Designing an antibody Fv against a single-stranded DNA-binding protein

The target is a single-stranded DNA-binding protein from the Bacteroidota/Chlorobiota group.

Target sequence: MSRSLNKVMLIGNIGKDPEVNFTPSGIPVATFSLATTEAWKDKDGHFQEKTEWHTIISWRGLAEIAQRHIHKGAKLYVEGRIQSRTFDDKDGHRRYFTEILADNIIMLDTKQRADGSPNDTHSQGNSPENQHNPIHPNNDIPF

Starting heavy-chain (VH) and light-chain (VL) variable domains: VH: EVQLQQSGPELVKPGASVKISCKASGYSLKNKAINWVKQSHGKNLEWIGLINLEKGKTRYNQKFKGKATLTVDKSSRTAYMELLSLTSEDSAVYYCARSLSPSPLMDVWGAGTTVTVSS VL: DIQMTQTTSSLSASLGDRVTISCRASQDISDSLHWYQQKPDGTVNLLIFYADYLESGVPSRFSGSGSGTDYSLTISNLEQEDIATYFCQQTYIIKPTFGGGTKLEIK

Predicted structure:
Amino acid sequence: MSRSLNKVMLIGNIGKDPEVNFTPSGIPVATFSLATTEAWKDKDGHFQEKTEWHTIISWRGLAEIAQRHIHKGAKLYVEGRIQSRTFDDKDGHRRYFTEILADNIIMLDTKQRADGSPNDTHSQGNSPENQHNPIHPNNDIPF
Amino acid sequence: EVQLQQSGPELVKPGASVKISCKASGYSLKNKAINWVKQSHGKNLEWIGLINLEKGKTRYNQKFKGKATLTVDKSSRTAYMELLSLTSEDSAVYYCARSLSPSPLMDVWGAGTTVTVSS
Amino acid sequence: DIQMTQTTSSLSASLGDRVTISCRASQDISDSLHWYQQKPDGTVNLLIFYADYLESGVPSRFSGSGSGTDYSLTISNLEQEDIATYFCQQTYIIKPTFGGGTKLEIK
């Protein structure tokens, strides 16, 4: 038998709050766009920048987490798999559309202002996040 | 601080009606619902229905249509449940609980309102 | 309607023990299974949603597992505050239903 690999791993920021809908049976699905940005110098020494937008689809528990804890501008680690879809536009042309079906989402801290606090807000800390637990917002670890 | 404050205990006669309240505080009403749950004999939980706090749209357990009526006063952030034609079988503790509309996954619960129907 | 069954209605255990509470659905509910804790004073808390996601603020000694029709709540290292009745709930279909509850007592 043959095995394949379909895996995507992304770190980026979302542009808008997730949109959450429910199937007729009540299962939640969340959709959001994640931006990844690459920067480089070209041959002439000028800085260049390119942003790719990725459509992220999450179901069930991840959708609930997204609705409750993920907001515009959040920095996320997302892993999942690619799904491709097609549809016909208003002119009858076949269009291809790529989505990432999320398997895991980890909220990476962005800088948050607090009076008197240092400016280090990245998720470099050694806090061991539970592998299947929801992302805990901020730095509260209940034990 | 997210809170649901329920009205106090009710002692009512058979055949009467009762209206109990659930006041929401500490969160935006956007995309939120209040569910109502009956607990009989201190054990069995039954979902009665839900109401969207912002828009007032309801969904009911068919068993409770005609028995329970869910309403909301958006300005006071208060959901209400009216129980009609009370019998001893309606004696129970009634909880309100918040969910993200239209889901009945309940993340914040009120303290419960005891309704006692006595002859 | 989907019937949710918790066959154990009452359970006794010692502090520090590991306890597993079972819940069975009358059909496949695709992980749309949630666990609630009702304290003796009537306070109800969501513990686990969608089978194995831990609600914010809930101690990590609580965990959920299972799939299809069979689900479990596990409490490791029991503490006095864990005296409660535990209910499962499905939200797979429009009408949610609850299990009959499992009362946990500590010796």

All structures and binding outcomes here come from computational prediction, not experiment. Residues are numbered sequentially along each chain, rather than by an antibody convention. The starting design has no reliably modelled position on the target, and it serves as the current lead until a variant surpasses it.

Variant 1. There is reason to expect that light-chain Y53H/S56R makes binding weaker. Both substitutions lie in CDR-L2, where they introduce a smaller, more polar ring and a long, positively charged side chain. Neither this variant nor the lead is placed with confidence, so contacts cannot explain the difference.

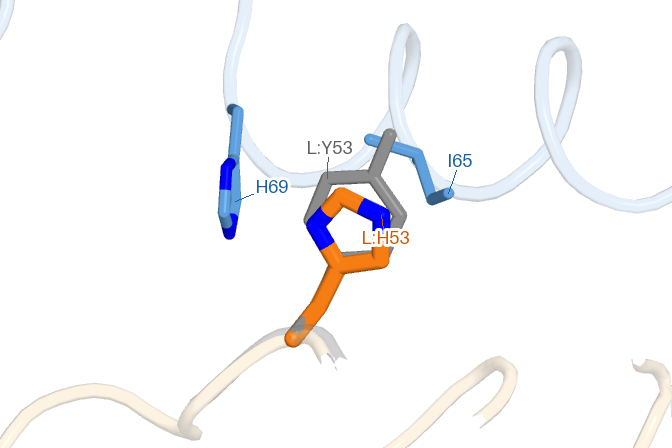
Light-chain Y53H near target Ile65 and His69, with the old binder overlaid on the new pose; in close-ups, old side chains are gray, new ones orange and target residues blue. Here and below, any dashes link polar atoms that lie close in one sampled model; the text follows the consensus of the predictions, so the two can differ.

Variant 2. When heavy-chain L105Y and light-chain Y92L are introduced, predicted binding declines. CDR-H3 gains an aromatic ring while CDR-L3 gives one up for an aliphatic side chain. The placement remains uncertain, and the starting design stays ahead.

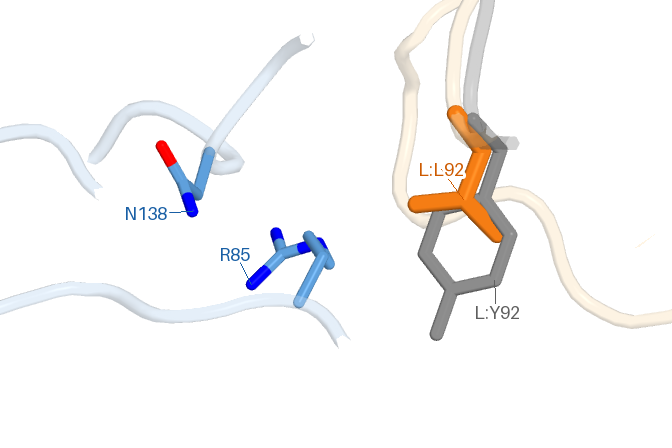
Light-chain Y92L with target Arg85 and Asn138, the old binder overlaid on the new pose.

Variant 3. The heavy-chain L100I/P102I variant's predicted affinity sinks below that of the current lead. Isoleucine branches close to the backbone, and losing proline frees a constrained point in CDR-H3. Either could reshape the loop, but there is no dependable pose to check this against.

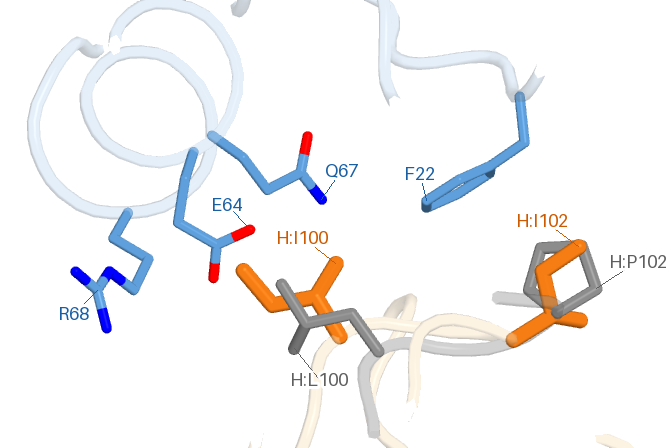
Heavy-chain L100I/P102I with target Phe22, Glu64, Gln67 and Arg68.

Variant 4. Modelled binding under heavy-chain S103N and light-chain S32N/T91S is impaired. These modest polar exchanges in CDR-H3, CDR-L1 and CDR-L3 leave the binder without a settled position, and none is kept.

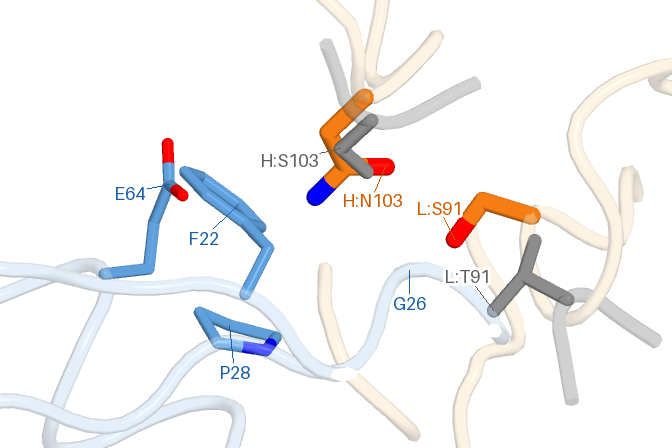
Heavy-chain S103N and light-chain T91S with target Phe22, Gly26, Pro28 and Glu64.

Variant 5. With heavy-chain S101Y and light-chain S30W/Y53M in place, the binder is predicted to underperform the current lead. Large aromatics replace serines in CDR-H3 and CDR-L1, and a flexible side chain replaces the CDR-L2 ring. The added hydrophobic surface yields no trustworthy interface.

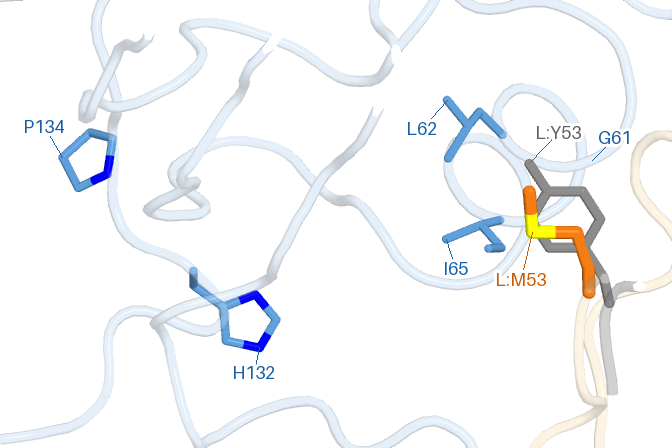
Light-chain Y53M with target Gly61, Leu62 and Ile65.

Variant 6. Relative to the current lead, light-chain Y53F/Y92E makes the predicted interaction far stronger. A well-defined pose now emerges. In CDR-L2, Phe53 rests against Gly61, Leu62 and Ile65 of a target helix, a nonpolar patch that plausibly suits a ring without tyrosine's hydroxyl. In CDR-L3, Glu92 forms a salt bridge with target Arg60 and a backbone hydrogen bond with target Ser25. The substitutions arrive together, so neither can claim the credit alone. Both carry forward in the new lead.

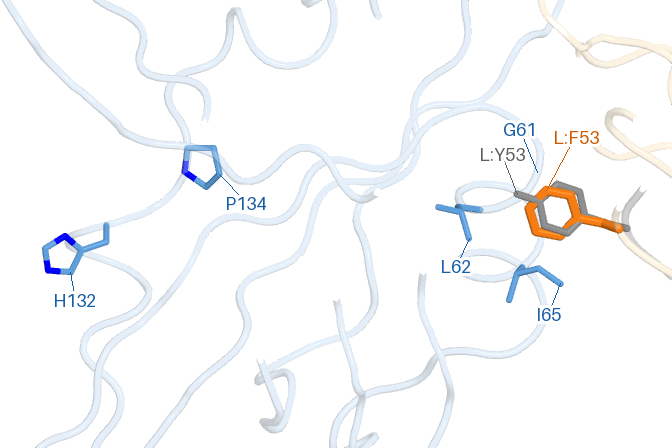
Light-chain Y53F with target Gly61, Leu62 and Ile65.

Variant 7. There is reason to expect that heavy-chain D107Y with light-chain S30D makes binding stronger. In CDR-L1, Asp30 keeps serine's backbone hydrogen bond to target Arg60 and adds packing and a salt bridge, placing another negative charge beside that arginine. In CDR-H3, Tyr107 surrenders aspartate's salt bridge to target Arg68 but still lies against it, as aromatic rings often do with arginine. Heavy-chain Leu100 also gains contact with Arg68, while light-chain Ile94 loses target Pro24. The gains apparently outweigh the losses, and this variant becomes the current lead.

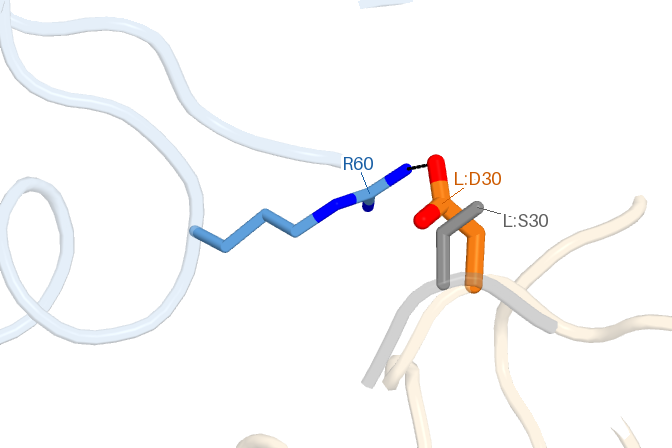
Light-chain S30D with target Arg60.

Variant 8. When heavy-chain S103N/Y107H and light-chain Y50I are introduced, predicted binding declines sharply. In the lead, heavy-chain Ser103 sits against target Gly26, Tyr107 against Arg68, and light-chain Tyr50 in CDR-L2 spans target Pro28, Arg60 and Gly61. The variant can no longer be placed reliably. Losing Tyr50's broad ring is a plausible cause, though the CDR-H3 substitutions may contribute. The lead stands.

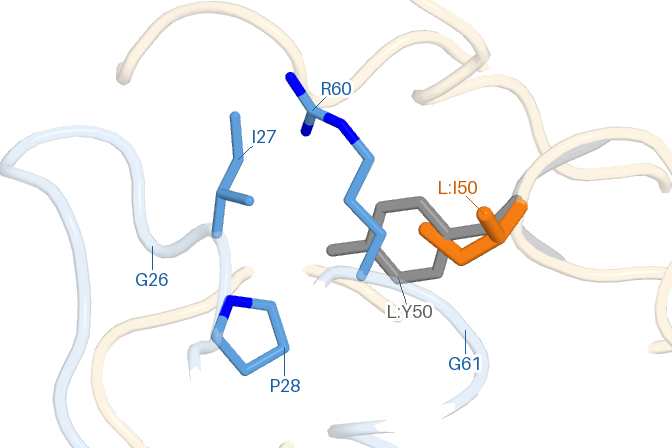
Light-chain Y50I with target Pro28, Arg60 and Gly61, the variant overlaid on the earlier pose.

Variant 9. With heavy-chain P104K and light-chain P96G, predicted affinity stays about level with the current lead. Pro104 in CDR-H3 only grazes target Ser25, whereas lysine hydrogen-bonds to its backbone. Position 96 in CDR-L3 makes no lasting contact with either side chain. The new bond may be worth little, or greater loop flexibility may offset it. Neither substitution is adopted here.

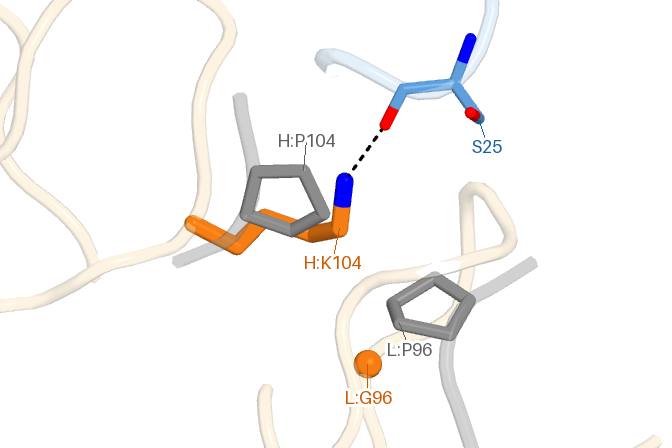
Heavy-chain P104K and light-chain P96G with target Ser25.

Variant 10. Modelled binding under heavy-chain R59F and light-chain E55Y is severely impaired. Glu55 in CDR-L2 forms a salt bridge with target Arg68, but tyrosine merely brushes Arg68 and Asp120. In CDR-H2, phenylalanine loses Arg59's faint contact with target Pro24 and Ser25. The binder shifts, bringing light-chain Tyr50 against target Glu64. The broken salt bridge is the likelier cause, especially as Arg68 has already lost heavy-chain Asp107 as a partner. The variant is set aside.

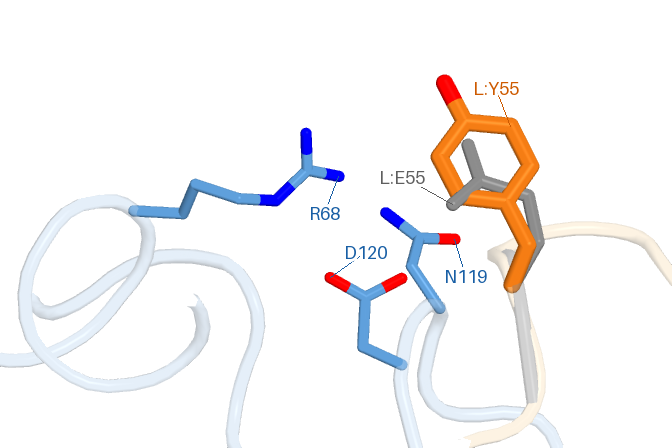
Light-chain E55Y with target Arg68 and Asp120, the old binder overlaid on the new pose.

Variant 11. With heavy-chain P102M and light-chain F49E in place, the binder is predicted to fall far short of the current lead. Pro102 in CDR-H3 leans on target Phe22, while methionine only skims Gly26. Phe49, a framework residue, covers target Gly61, Glu64 and Ile65. Glutamate retains Ile65 and adds a salt bridge to Arg68 and a hydrogen bond to His69. The binder moves, however, and although heavy-chain Leu100 and Ser103 and light-chain Tyr50 gain contacts with target Glu64, light-chain Asp30 lets go of Arg60. New polar bonds seem not to repay the lost packing and anchoring, so the lead is unchanged.

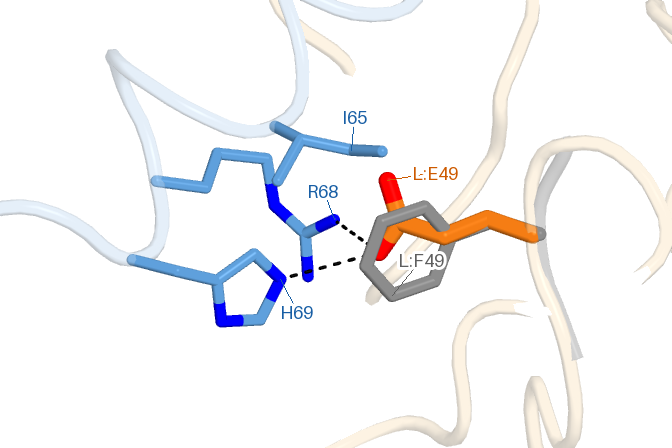
Light-chain F49E with target Ile65, Arg68 and His69, the old binder overlaid on the new pose.

Variant 12. Relative to the current lead, heavy-chain E54N/P102S/P104K makes the predicted interaction stronger. Position 54 in CDR-H2 has no persistent contact before or after. Ser102 trades proline's packing on target Phe22 for light touches on Phe22, Thr23, Ser25 and Gly26, and Lys104 again bonds to the Ser25 backbone. As the pose adjusts, heavy-chain Asn31 meets target Val20 and Leu100 gains Phe22 and Glu64, while light-chain Tyr50 leaves Pro28. Since P104K brings no net gain in variant 9, the benefit may come from a reseated CDR-H3 or from removing Glu54's charge. All three substitutions enter the new lead.

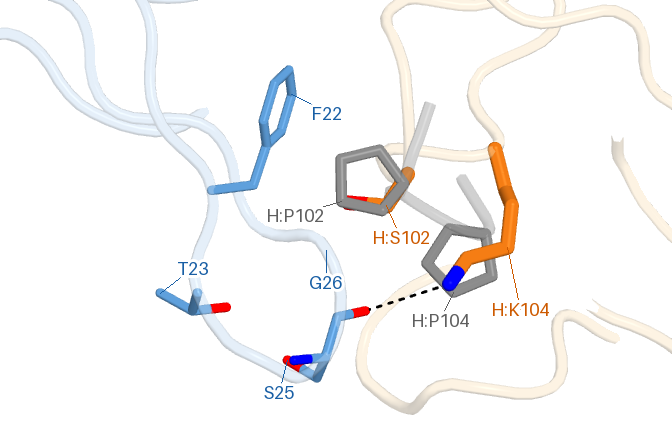
Heavy-chain P102S/P104K with target Phe22, Thr23, Ser25 and Gly26.

Variant 13. There is reason to expect that heavy-chain L100I with light-chain S32D/I93N makes binding weaker. Ile100 keeps leucine's partners, target Phe22, Glu64, Gln67 and Arg68. Light-chain Asp32 exchanges serine's hydrogen bond to target Arg60 for packing and a salt bridge, and position 93 still just grazes Ser25. Elsewhere, a shift returns light-chain Tyr50 to Pro28 but separates it and heavy-chain Ser103 from Glu64, and heavy-chain Asn31 from Val20. Another acid may crowd Arg60, or isoleucine may distort CDR-H3; L100I also appears in the weaker variant 3, though never alone. The lead holds.

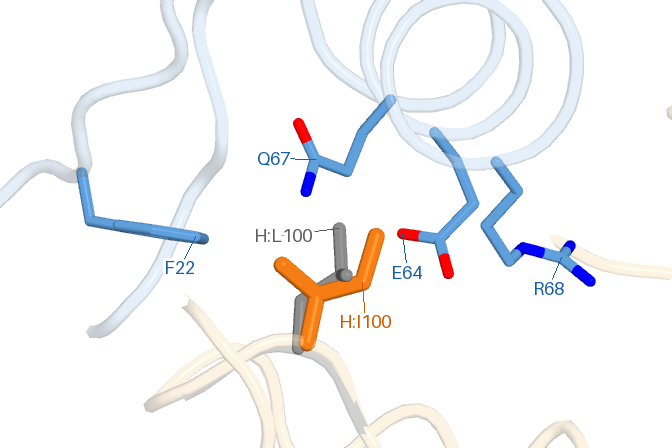
Heavy-chain L100I with target Phe22, Glu64, Gln67 and Arg68, the old binder overlaid on the new pose.

Variant 14. When heavy-chain S101R and light-chain S56G are introduced, predicted binding holds roughly steady. Arg101 contacts target Phe22 as serine does, and Gly56 gives up only glancing contact with target His69 and Asp120. The pose shifts, with heavy-chain Ser102 taking over from Ser103 against Phe22. Both substituted positions look tolerant, but the lead is retained.

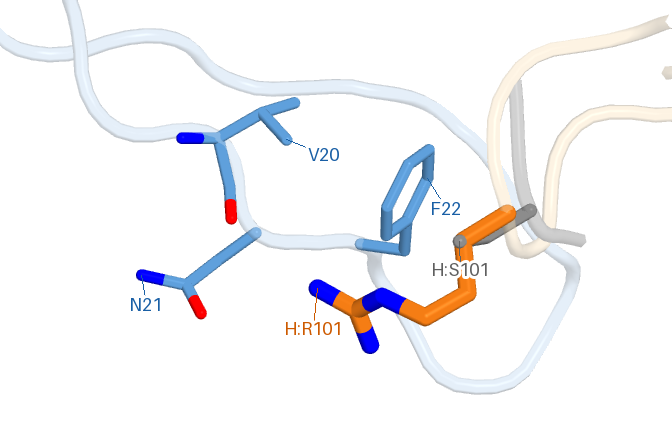
Heavy-chain S101R with target Val20, Asn21 and Phe22.

Variant 15. With heavy-chain S102T and light-chain F49I/Y50Q, predicted affinity sinks far below that of the current lead. In the lead, Ser102 touches the target only lightly, whereas Phe49 covers target Gly61, Glu64, Ile65 and His122, and Tyr50 covers Arg60, Gly61 and Glu64. The variant has no dependable pose. Removing both rings from the helix surface is the likeliest explanation, consistent with variants 8 and 11, although neither ring is ever replaced alone.

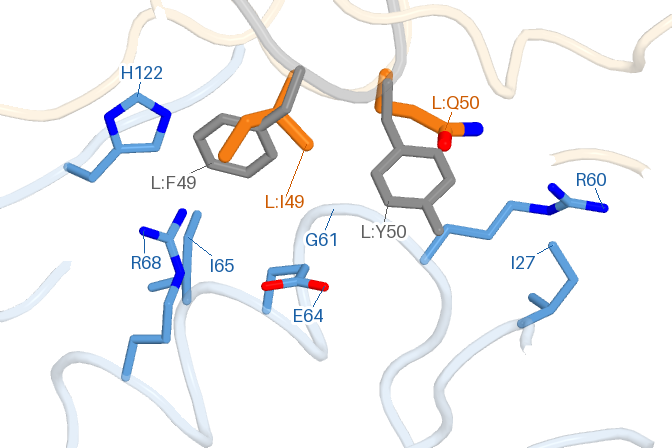
Light-chain F49I/Y50Q with target Arg60, Gly61, Glu64, Ile65 and His122, the variant overlaid on the earlier pose.

The best design overall is variant 12, which carries heavy-chain E54N/P102S/P104K/D107Y and light-chain S30D/Y53F/Y92E. It has a confidently modelled interface and is predicted to bind far better than the starting design.

Final sequences: VH: EVQLQQSGPELVKPGASVKISCKASGYSLKNKAINWVKQSHGKNLEWIGLINLNKGKTRYNQKFKGKATLTVDKSSRTAYMELLSLTSEDSAVYYCARSLSSSKLMYVWGAGTTVTVSS VL: DIQMTQTTSSLSASLGDRVTISCRASQDIDDSLHWYQQKPDGTVNLLIFYADFLESGVPSRFSGSGSGTDYSLTISNLEQEDIATYFCQQTEIIKPTFGGGTKLEIK

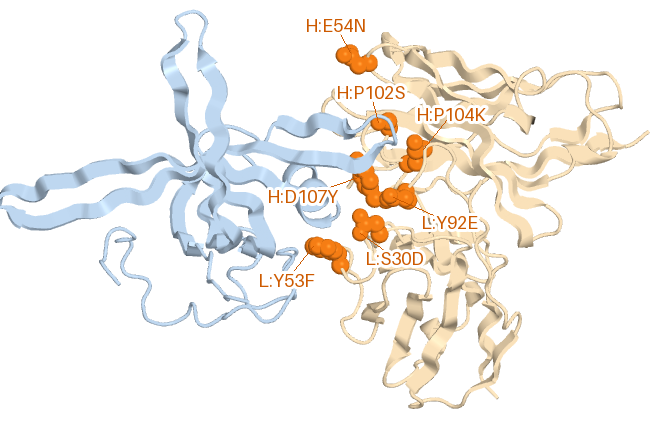
The final complex, with the target pale blue, the binder pale orange and side chains that differ from the start as orange spheres.

The predictions favor a binder that covers the target helix around Gly61, Glu64 and Ile65 with aromatic rings, here light-chain Phe49, Tyr50 and Phe53. They also favor an acidic partner for each flanking arginine. Light-chain Asp30 and Glu92 hold target Arg60, supported by neutral Ser32, while light-chain Glu55 pairs with target Arg68 and heavy-chain Tyr107 lies against it. In CDR-H3, the favored arrangement has Leu100 bridging target Phe22 and the helix, small serines at 102 and 103, Lys104 reaching the Ser25 backbone and Leu105 against Glu64.

The models argue against replacing the rings at light-chain 49 and 50 or removing the charge at light-chain 55. More tentatively, they disfavor a further acid at light-chain 32, isoleucine at heavy-chain 100 and asparagine at heavy-chain 103. These preferences are inferred from combined substitutions, but they suggest that a new salt bridge is worth having only when the surrounding interface stays seated.